# Substitutions in a minibinder against a PhnB-like domain-containing protein

Target, a PhnB-like domain-containing protein: MTKLNTYLNFAGNTEEAFNFYKSVFGGEFSSVVRFKDMPMEGVNIPKEDENKILHISLPVGKDNVLMASDSLESLGQKLTQGNNVYISVHPESKEEADRIFNALSAGGTIEMPIADQPWGDYYGSFKDKFGVQWMVDYTYPKAK

Starting minibinder, 64 residues: MRFQIIQLMRRPGGRWEKFRVVVFTVDSEMDAQGVADLAHEIRSIAHPKLDVRVEVRPDDSAHQ

Structure prediction before any mutation:
Amino acid sequence: MTKLNTYLNFAGNTEEAFNFYKSVFGGEFSSVVRFKDMPMEGVNIPKEDENKILHISLPVGKDNVLMASDSLESLGQKLTQGNNVYISVHPESKEEADRIFNALSAGGTIEMPIADQPWGDYYGSFKDKFGVQWMVDYTYPKAK
Amino acid sequence: MRFQIIQLMRRPGGRWEKFRVVVFTVDSEMDAQGVADLAHEIRSIAHPKLDVRVEVRPDDSAHQ
């Protein structure tokens, strides 16, 4: 089965962001690779960038992995943050939806406060304090 | 899991030459490929007139 994972870029604060995501989602990083851990022939990593993240991964749930790297201007990389991509989180309960929404949105900008919506879900959206955009969407069990 | 990240370069049309092998431990081949892809990007920026290549291999030396 085809799988889809999320790969994010940050302008030097990937470690701070992923520590935050770990505090919300739990689990352990499956890899943490810093620029100093991966010497690259012909590339000089500035001392100030040595400990920044070349690659980090955090498993979330059973089928998804969040991954990221720092995009470093010192190495000629460019990063532009848009407003057109969201990561959608589907908690297993309303209580978990509230916990995740409140934790992830802390210090960010709430777009839609989490609430019952006309289509039947318990849903909210926000930009977190690192500029990543999220939806939290809980679908109530169907009465049968 | 241990992986070799093999870094190669050539002048266009020339022979591939191996310049560096880095060995490190990550949980999956996907993580190793992620590292290799970023290394390829950064090396391409640093060497705009060369072809660069990065290869991933399992490091099986301890299991032979």
């Amino acid at each position: 089965m085809t799988k889809l994972n999320t790969y994010l870029n940050f302008a030097g604060n990937t470690e701070e962001a992923f520590n935050f995501y770990k505090s919300v989602f739990g689990g352990e990083f499956s890899s943490v690779v810093r620029f100093k851990d991966m010497p690259m022939e012909g590339v000089n990593i500035p001392k100030e960038d040595e400990n920044k993240i070349l690659h980090i991964s955090l498993p979330v749930g059973k089928d998804n992995v969040l991954m990221a790297s720092d995009s470093l201007e010192s190495l000629g990389q460019k990063l532009t943050q848009g407003n057109n991509v969201y990561i959608s989180v589907h908690p297993e309960s309303k209580e978990e939806a509230d916990r995740i929404f409140n934790a992830l949105s802390a210090g960010g900008t709430i777009e839609m406060p989490i609430a019952d919506q006309p289509w039947g879900d318990y849903y909210g959206s926000f930009k977190d304090k690192f500029g990543v955009q999220w939806m939290v969407d809980y679908t109530y069990p169907k009465a049968k | 899991m241990r992986f070799q990240i093999i870094q190669l370069m050539r002048r266009p049309g020339g022979r591939w030459e191996k310049f560096r092998v880095v060995v490190f431990t990550v949980d999956s081949e996907m993580d190793a490929q992620g590292v290799a892809d970023l290394a390829h990007e950064i090396r391409s920026i640093a060497h705009p007139k060369l072809d660069v290549r990065v290869e991933v291999r399992p490091d099986d030396s301890a299991h032979q």

The site combines target strands, which carry Ser30, Ser31, Val33, Leu54, His55, Ser57 and Met67, with target loops at Met38 to Val43 and Leu75 to Gln77. The binder's helix lies across the strands and reaches both loops, while its first two strands meet the loop that begins at target Met38.

All structures and binding outcomes here are computed predictions, and none comes from an assay. Each round is compared with the parent sequence, the best design up to that point. Target residues are labelled as such, and all others belong to the binder.

## Round 1: Gln7→Lys

Gln7→Lys gives a far worse predicted binder. In the parent sequence, Gln7 extends from the first strand to rest against target Met38 and hydrogen bond to the backbone of target Pro39 and Glu41. The variant cannot be placed reliably, so its contacts are unknown. A glutamine amide both donates and accepts hydrogen bonds, and the longer, charged lysine probably cannot reproduce its fit. Gln7 stays.

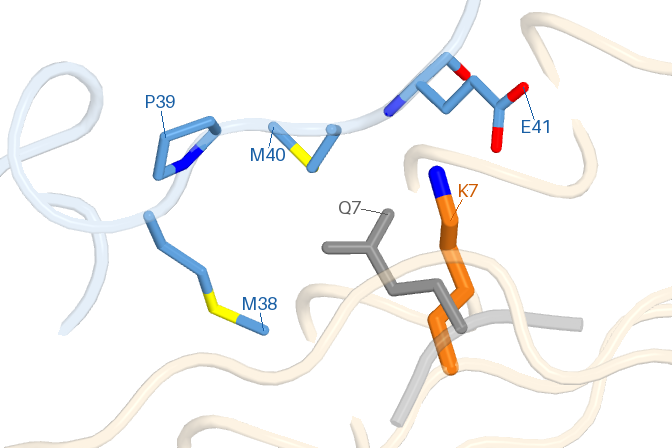
Gln7→Lys beside target Met38, Pro39, Met40 and Glu41, with the old side chain in gray, the new one in orange and target residues in blue. Throughout, dashed lines are the polar contacts of just the one model drawn; the text counts only contacts that most of the models share.

## Round 2: Asp31→Asn

For Asp31→Asn, the prediction is sharply reduced binding. Asp31, on the helix, hydrogen bonds to target Ser31, His55 and Ser57, whereas the variant has no dependable bound arrangement. Asparagine keeps the shape but removes the charge and exchanges an acceptor oxygen for a donor group, which suggests that this polar cluster needs a carboxylate. Asp31 is retained.

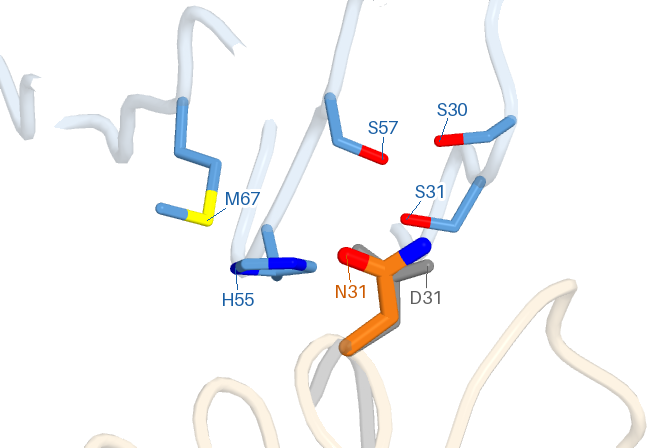
Asp31→Asn, laid onto the parent sequence's pose, with target Ser30, Ser31, His55, Ser57 and Met67.

## Round 3: Asp27→Asn

In the Asp27→Asn variant, predicted recognition of the target is essentially unchanged. Asp27, in the loop before the helix, lies against target Ser30. Asparagine keeps this contact and hydrogen bonds to that residue's backbone, while its own backbone bonds to target Ser31. The added bonds bring no evident benefit, and the charge appears dispensable here. The substitution is not carried forward.

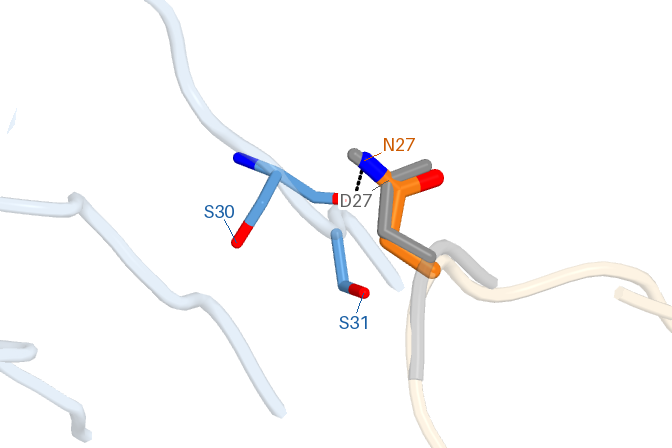
Asp27→Asn with target Ser30 and Ser31.

## Round 4: Asp31→Leu

Asp31→Leu yields a much poorer binder in the prediction, and no trustworthy complex emerges. Leucine branches much as aspartate does, but its side chain cannot hydrogen bond to target Ser31, His55 or Ser57. Covering these polar groups without offering them a partner is probably costly. The parent sequence stands.

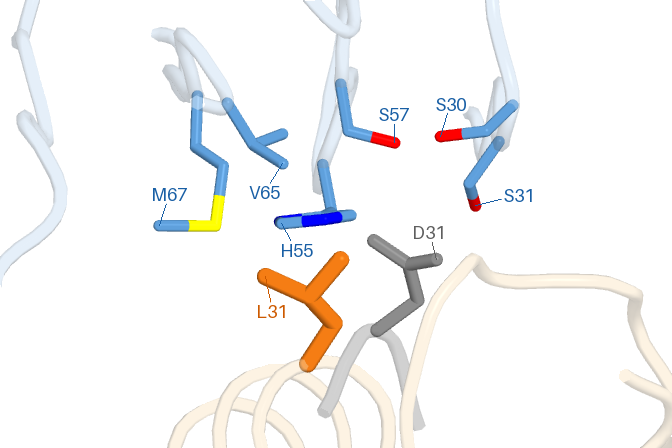
Asp31→Leu with target Ser30, Ser31, His55, Ser57, Val65 and Met67.

## Round 5: Arg20→Ser + Asp31→Asn + Ile45→Leu

Arg20→Ser + Asp31→Asn + Ile45→Leu is predicted to weaken binding greatly. In the parent sequence, Arg20 on the second strand touches target Pro39 and forms a salt bridge with target Glu41. On the helix, Asp31 engages the polar cluster and Ile45 meets target Gly76. The variant's placement is uncertain. Asp31→Asn alone causes a large loss in round 2 and could account for this one, so the other substitutions cannot be judged. None is kept.

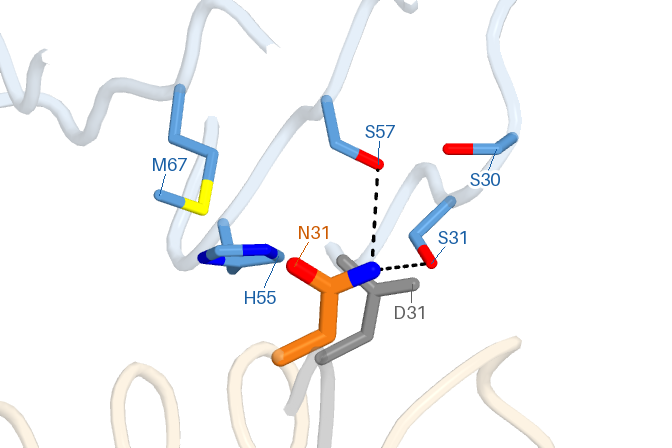
Asp31→Asn, from the combined variant, with target Ser30, Ser31, His55, Ser57 and Met67.

## Round 6: Val35→Trp

In the Val35→Trp variant, modelled recognition is far poorer. Val35 sits on the helix among target Val33, Met38 and His55, and its replacement leaves the binder without a reliable position. The likely reason is that an indole ring is too large for a space suited to valine and holds the helix away from the target. Val35 remains.

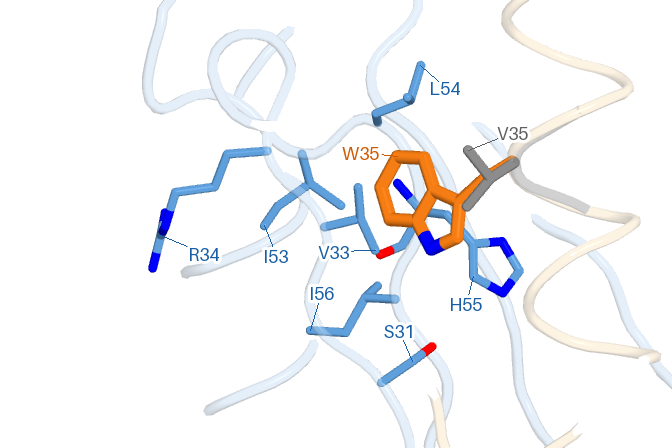
Val35→Trp, laid onto the parent sequence's pose, with target Ser31, Val33, Arg34, Ile53, Leu54, His55 and Ile56.

## Round 7: Phe19→Lys

Phe19→Lys gives a better predicted binder. Both side chains extend from the second strand to lie against target Glu41, and the variant also gains a hydrogen bond from the Asp27 backbone to target Ser31. A flexible, positive side chain plausibly suits an acidic neighbour better than an aromatic ring does, although Lys19 forms no salt bridge in the model. Lys19 enters the parent sequence.

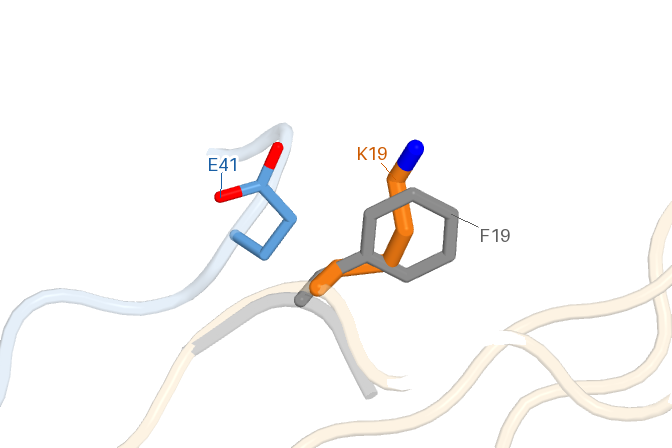
Phe19→Lys with target Glu41.

## Round 8: Arg20→Lys

For Arg20→Lys, the prediction is little or no effect on binding. Lysine keeps arginine's contacts with target Pro39 and Glu41 and adds target Met40, but loses the salt bridge. Arg43 now forms a salt bridge with target Glu41, and His47 shifts its hydrogen bonding from target Gly42 to that same glutamate. These rearrangements may offset the loss. Arg20 is retained.

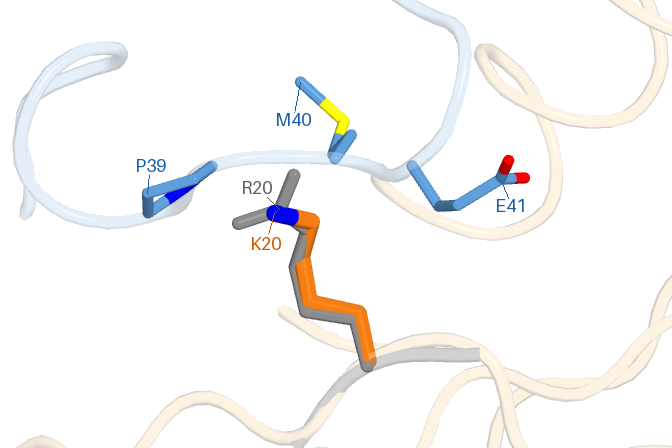
Arg20→Lys with target Pro39, Met40 and Glu41.

## Round 9: Asp31→Leu

In the Asp31→Leu variant, now built with Lys19 present, predicted recognition is far poorer. This time the contacts can be read: leucine still touches target His55, but the hydrogen bonds to target Ser31, His55 and Ser57 are gone. Nearby, Val26 leaves target Ser31, Met30 leaves target Met67, and Val35 trades target Val33 for target Leu54. A new hydrogen bond from Asp27 to target Ser30 evidently does not compensate. Asp31 stays.

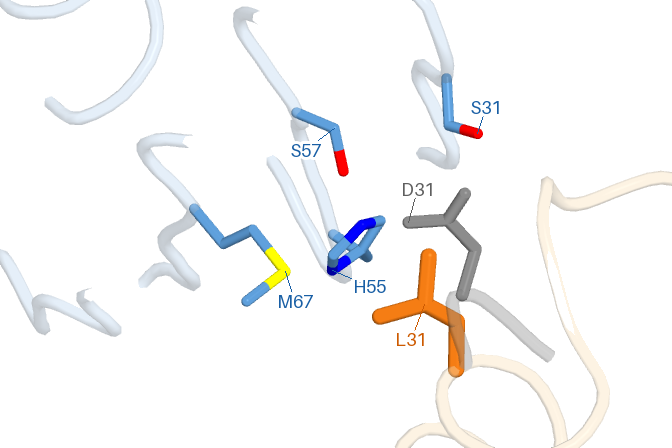
Asp31→Leu with target Ser31, His55, Ser57 and Met67.

## Round 10: Phe24→Tyr

Phe24→Tyr makes a worse binder by prediction. Phe24, on the second strand, has no persistent target contact in this parent sequence. Tyrosine reaches target Val33 and hydrogen bonds to the backbone of target Val32, and Met30 gains contact with target Val65. However, target Ser31 loses its packing with Val26 and its hydrogen bonds with Asp31 and the Asp27 backbone. Accommodating tyrosine seems to disturb more valuable interactions than it adds, and it is not kept.

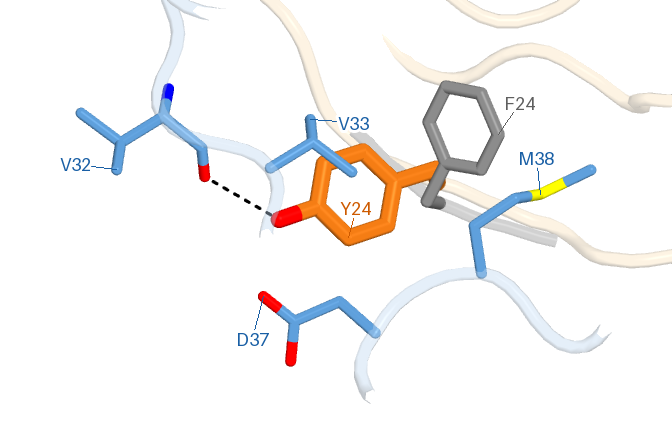
Phe24→Tyr with target Val32, Val33, Asp37 and Met38.

## Round 11: Leu38→Val

Leu38→Val is predicted to enhance binding. This helix position touches target Leu54 with either side chain. With valine, Val35 also reaches target Leu54, Met30 meets target Val65 and Phe24 meets target Asp37, although Asp27, Arg43 and His47 give up hydrogen bonds. The shorter side chain may let the helix settle more closely onto the target strands. Val38 is carried forward.

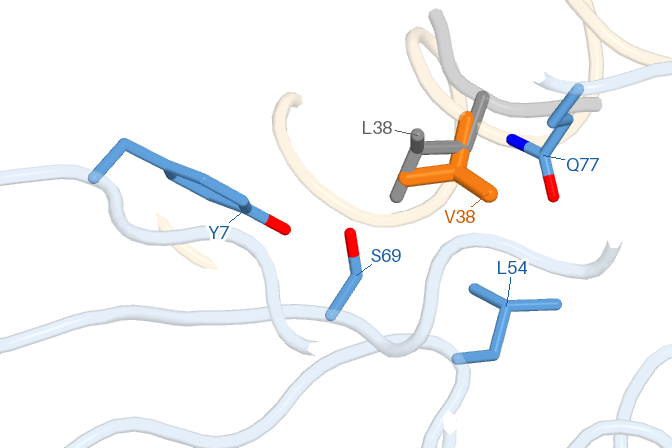
Leu38→Val with target Tyr7, Leu54, Ser69 and Gln77.

## Round 12: Phe24→His

In the Phe24→His variant, computed recognition is about the same. Phe24 by now lies against target Val33, Asp37 and Met38, whereas histidine makes no lasting contact. The second strand redistributes its interactions: Val21 replaces Val22 against target Met38, Val23 meets target Val33, and Thr25 bonds to the backbone of target Val32. Arg20 loses target Pro39 and its salt bridge. Gains and losses appear to balance, and the parent sequence is unchanged.

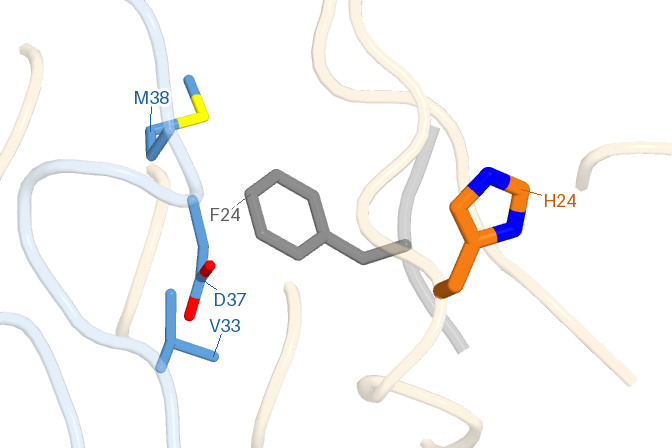
Phe24→His with target Val33, Asp37 and Met38.

## Round 13: Ala46→Thr

Ala46→Thr brings no clear change in predicted binding. Ala46, at the end of the helix, only grazes target Gly42 and Val43, and threonine is similarly marginal against target Val43 and Leu75. Arg43 and His47 rearrange their hydrogen bonds to the target loop backbone. The position is probably too peripheral for a small addition to matter. Ala46 remains.

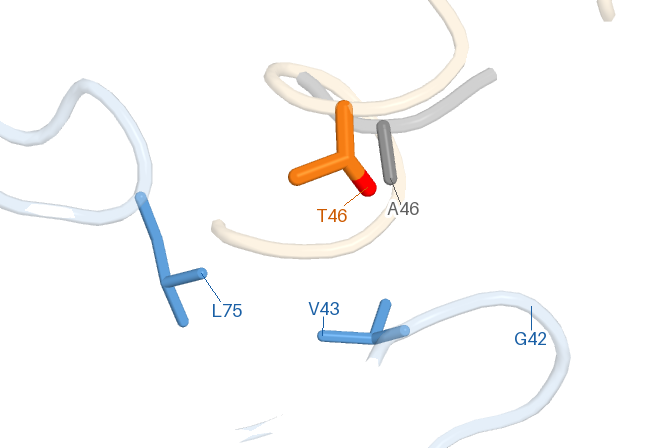
Ala46→Thr with target Gly42, Val43 and Leu75.

## Round 14: Gln7→Ser

For Gln7→Ser, the prediction is reduced binding. Serine only brushes target Met38 and, although polar, appears too short to make glutamine's hydrogen bonds to the backbone of target Pro39 and Glu41. Packing is also lost between Asp31 and target His55, and between Val35 and target Met38. New contacts elsewhere, including Met9 with target Glu41 and Ala39 with target Met38, do not make up the difference. Gln7 is retained.

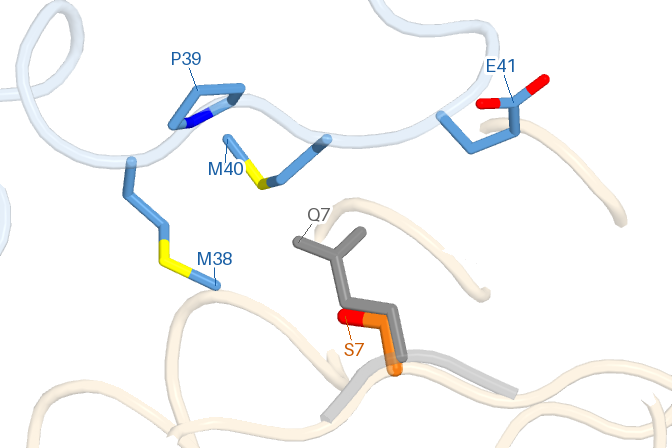
Gln7→Ser with target Met38, Pro39, Met40 and Glu41.

## Round 15: Phe24→Val

In the Phe24→Val variant, predicted recognition is better. The ring's packing against target Val33, Asp37 and Met38 gives way to faint contact with the latter two. Meanwhile, the Asp27 backbone regains its bond to target Ser31, Arg43 bonds to the backbone of target Glu41, and His47 moves from there to target Gly42.

With tyrosine unfavorable and histidine neutral, one reading is that less bulk here lets neighbouring segments seat more easily. Valine's preference for strands may also contribute. Val24 joins the parent sequence.

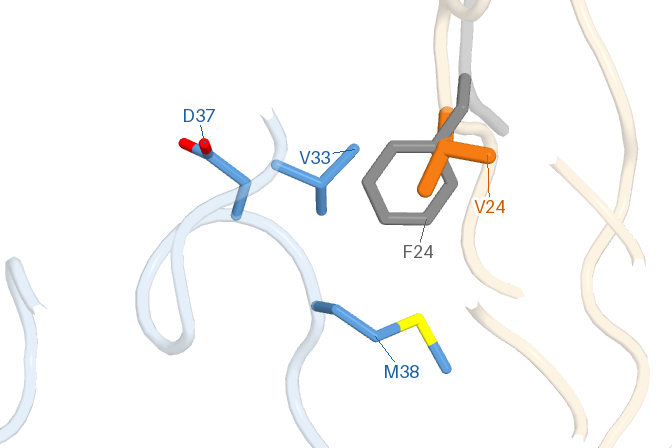
Phe24→Val with target Val33, Asp37 and Met38.

## Round 16: Ile5→Val

Ile5→Val gives a binder of about equal predicted strength. Either side chain on the first strand rests against target Met38, so isoleucine's extra carbon seems unnecessary. His47 leaves target Gly42 and replaces Arg43 in bonding to the backbone of target Glu41, without evident consequence. Ile5 stays.

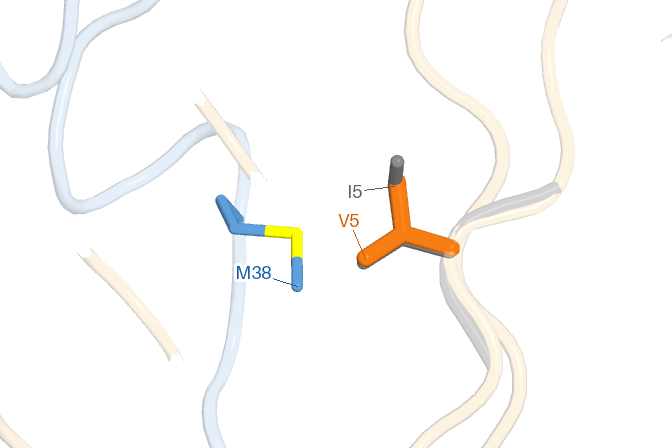
Ile5→Val with target Met38.

## Round 17: Gln7→Val

Gln7→Val is expected to reduce binding severely. In this parent sequence, Gln7 lies against target Met38 and Met40 while bonding to the backbone of target Pro39 and Glu41. Valine has no polar side-chain group and scarcely reaches target Met38. Target Glu41 also loses its contact with Lys19 and its salt bridge with Arg20, and Val35 parts from target Met38. This suggests that glutamine helps position the loop for other binder residues. The substitution is dropped.

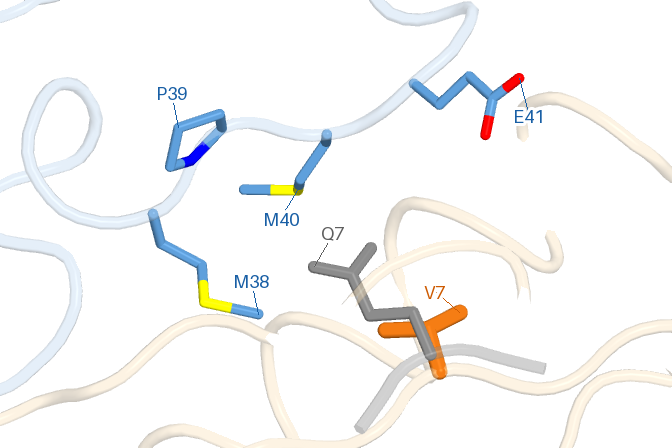
Gln7→Val with target Met38, Pro39, Met40 and Glu41.

## Round 18: Asp27→Gly + Gly34→Glu + Arg43→Leu

In the Asp27→Gly + Gly34→Glu + Arg43→Leu variant, modelled recognition is better. Gly27 keeps the backbone bond to target Ser31 and replaces packing against target Ser30 with a hydrogen bond between the two backbones. On the helix, Glu34 lies against target Tyr7 and His55, which glycine hardly reaches. Leu43 keeps arginine's contact with target Met40 and rests against target Glu41, whose backbone now bonds to His47 in place of Arg43. Met9 also meets target Glu41, while Gln7 loses its methionine contacts but keeps its hydrogen bonds.

A more flexible loop, a filled gap and a nonpolar neighbour for target Met40 are all plausible benefits, but no variant separates them. All three substitutions are carried forward.

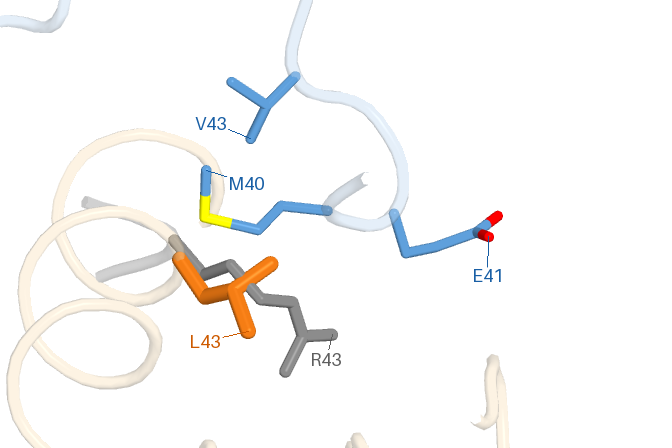
Arg43→Leu, from the combined variant, with target Met40, Glu41 and Val43.

## Round 19: Gln7→Phe + Val22→Tyr + Val38→Met

Gln7→Phe + Val22→Tyr + Val38→Met gives a far worse predicted binder. Phe7 contacts target Met38 and Met40 but cannot make glutamine's bonds to the loop backbone. Tyr22, on the second strand, keeps valine's contacts with target Met38 and Pro39 and adds a bond to the latter's backbone. Binder Met38 still meets target Leu54. Elsewhere, Lys19, Arg20 and Ala39 lose packing against target Glu41, Pro39 and Met40, respectively. The other results at position 7 make the loss of glutamine a likely cause, although added bulk at positions 22 and 38 may contribute. None is kept.

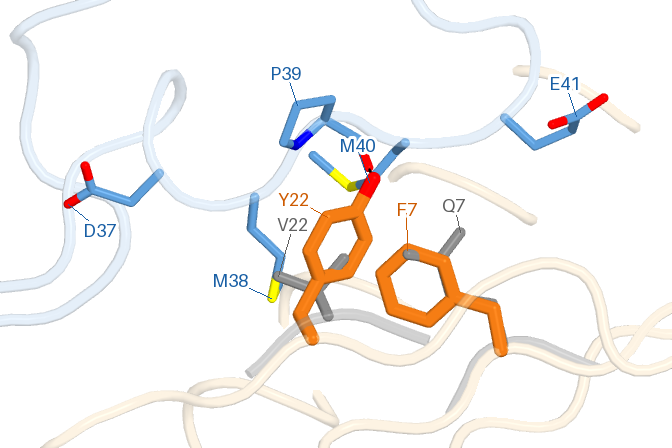
Gln7→Phe + Val22→Tyr with target Asp37, Met38, Pro39, Met40 and Glu41.

## Best design and what the target favors

The best design is the round 18 variant: MRFQIIQLMRRPGGRWEKKRVVVVTVGSEMDAQEVADVAHEILSIAHPKLDVRVEVRPDDSAHQ

It carries Phe19→Lys + Phe24→Val + Asp27→Gly + Gly34→Glu + Leu38→Val + Arg43→Leu. Its predicted binding is far better than that of the starting design, and its interface is modelled with confidence.

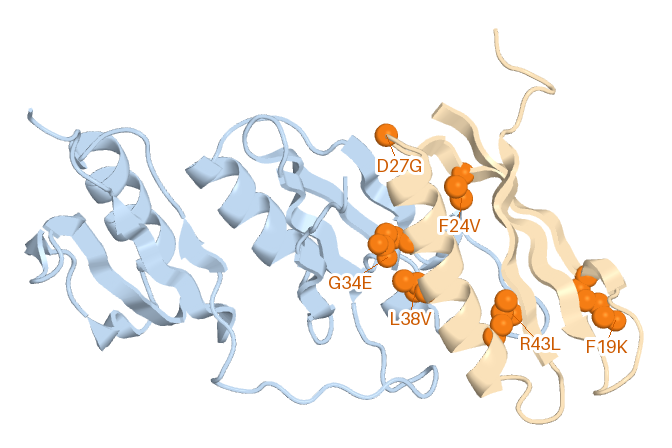
The whole final complex, with the target in pale blue, the binder in pale orange and the side chains that differ from the start as orange spheres.

The predictions favor a binder with two precise polar anchors. Asp31 presents a carboxylate to target Ser31, His55 and Ser57, and neither asparagine nor leucine can replace it. Gln7 presents an amide to the backbone of target Pro39 and Glu41, and the shorter, nonpolar and positively charged alternatives tried all fare worse.

Around these anchors, the favored design uses mostly nonpolar side chains of modest size. Val35 and Val38 sit against the target strands, while Ile5, Val22 and Ala39 cover target Met38, Pro39 and Met40. Ile42, which is never varied, spans both target loops. Beside target Glu41, the predictions favor positive residues, with lysine at position 19 and either arginine or lysine at position 20. Gly27, Glu34 and Leu43 are supported only as a set.

The predictions disfavor excess bulk: valine outperforms tryptophan at position 35, leucine at position 38 and phenylalanine at position 24, where tyrosine also does poorly. Above all, they argue against gaining a new contact at the expense of the hydrogen bonds made by Gln7 or Asp31.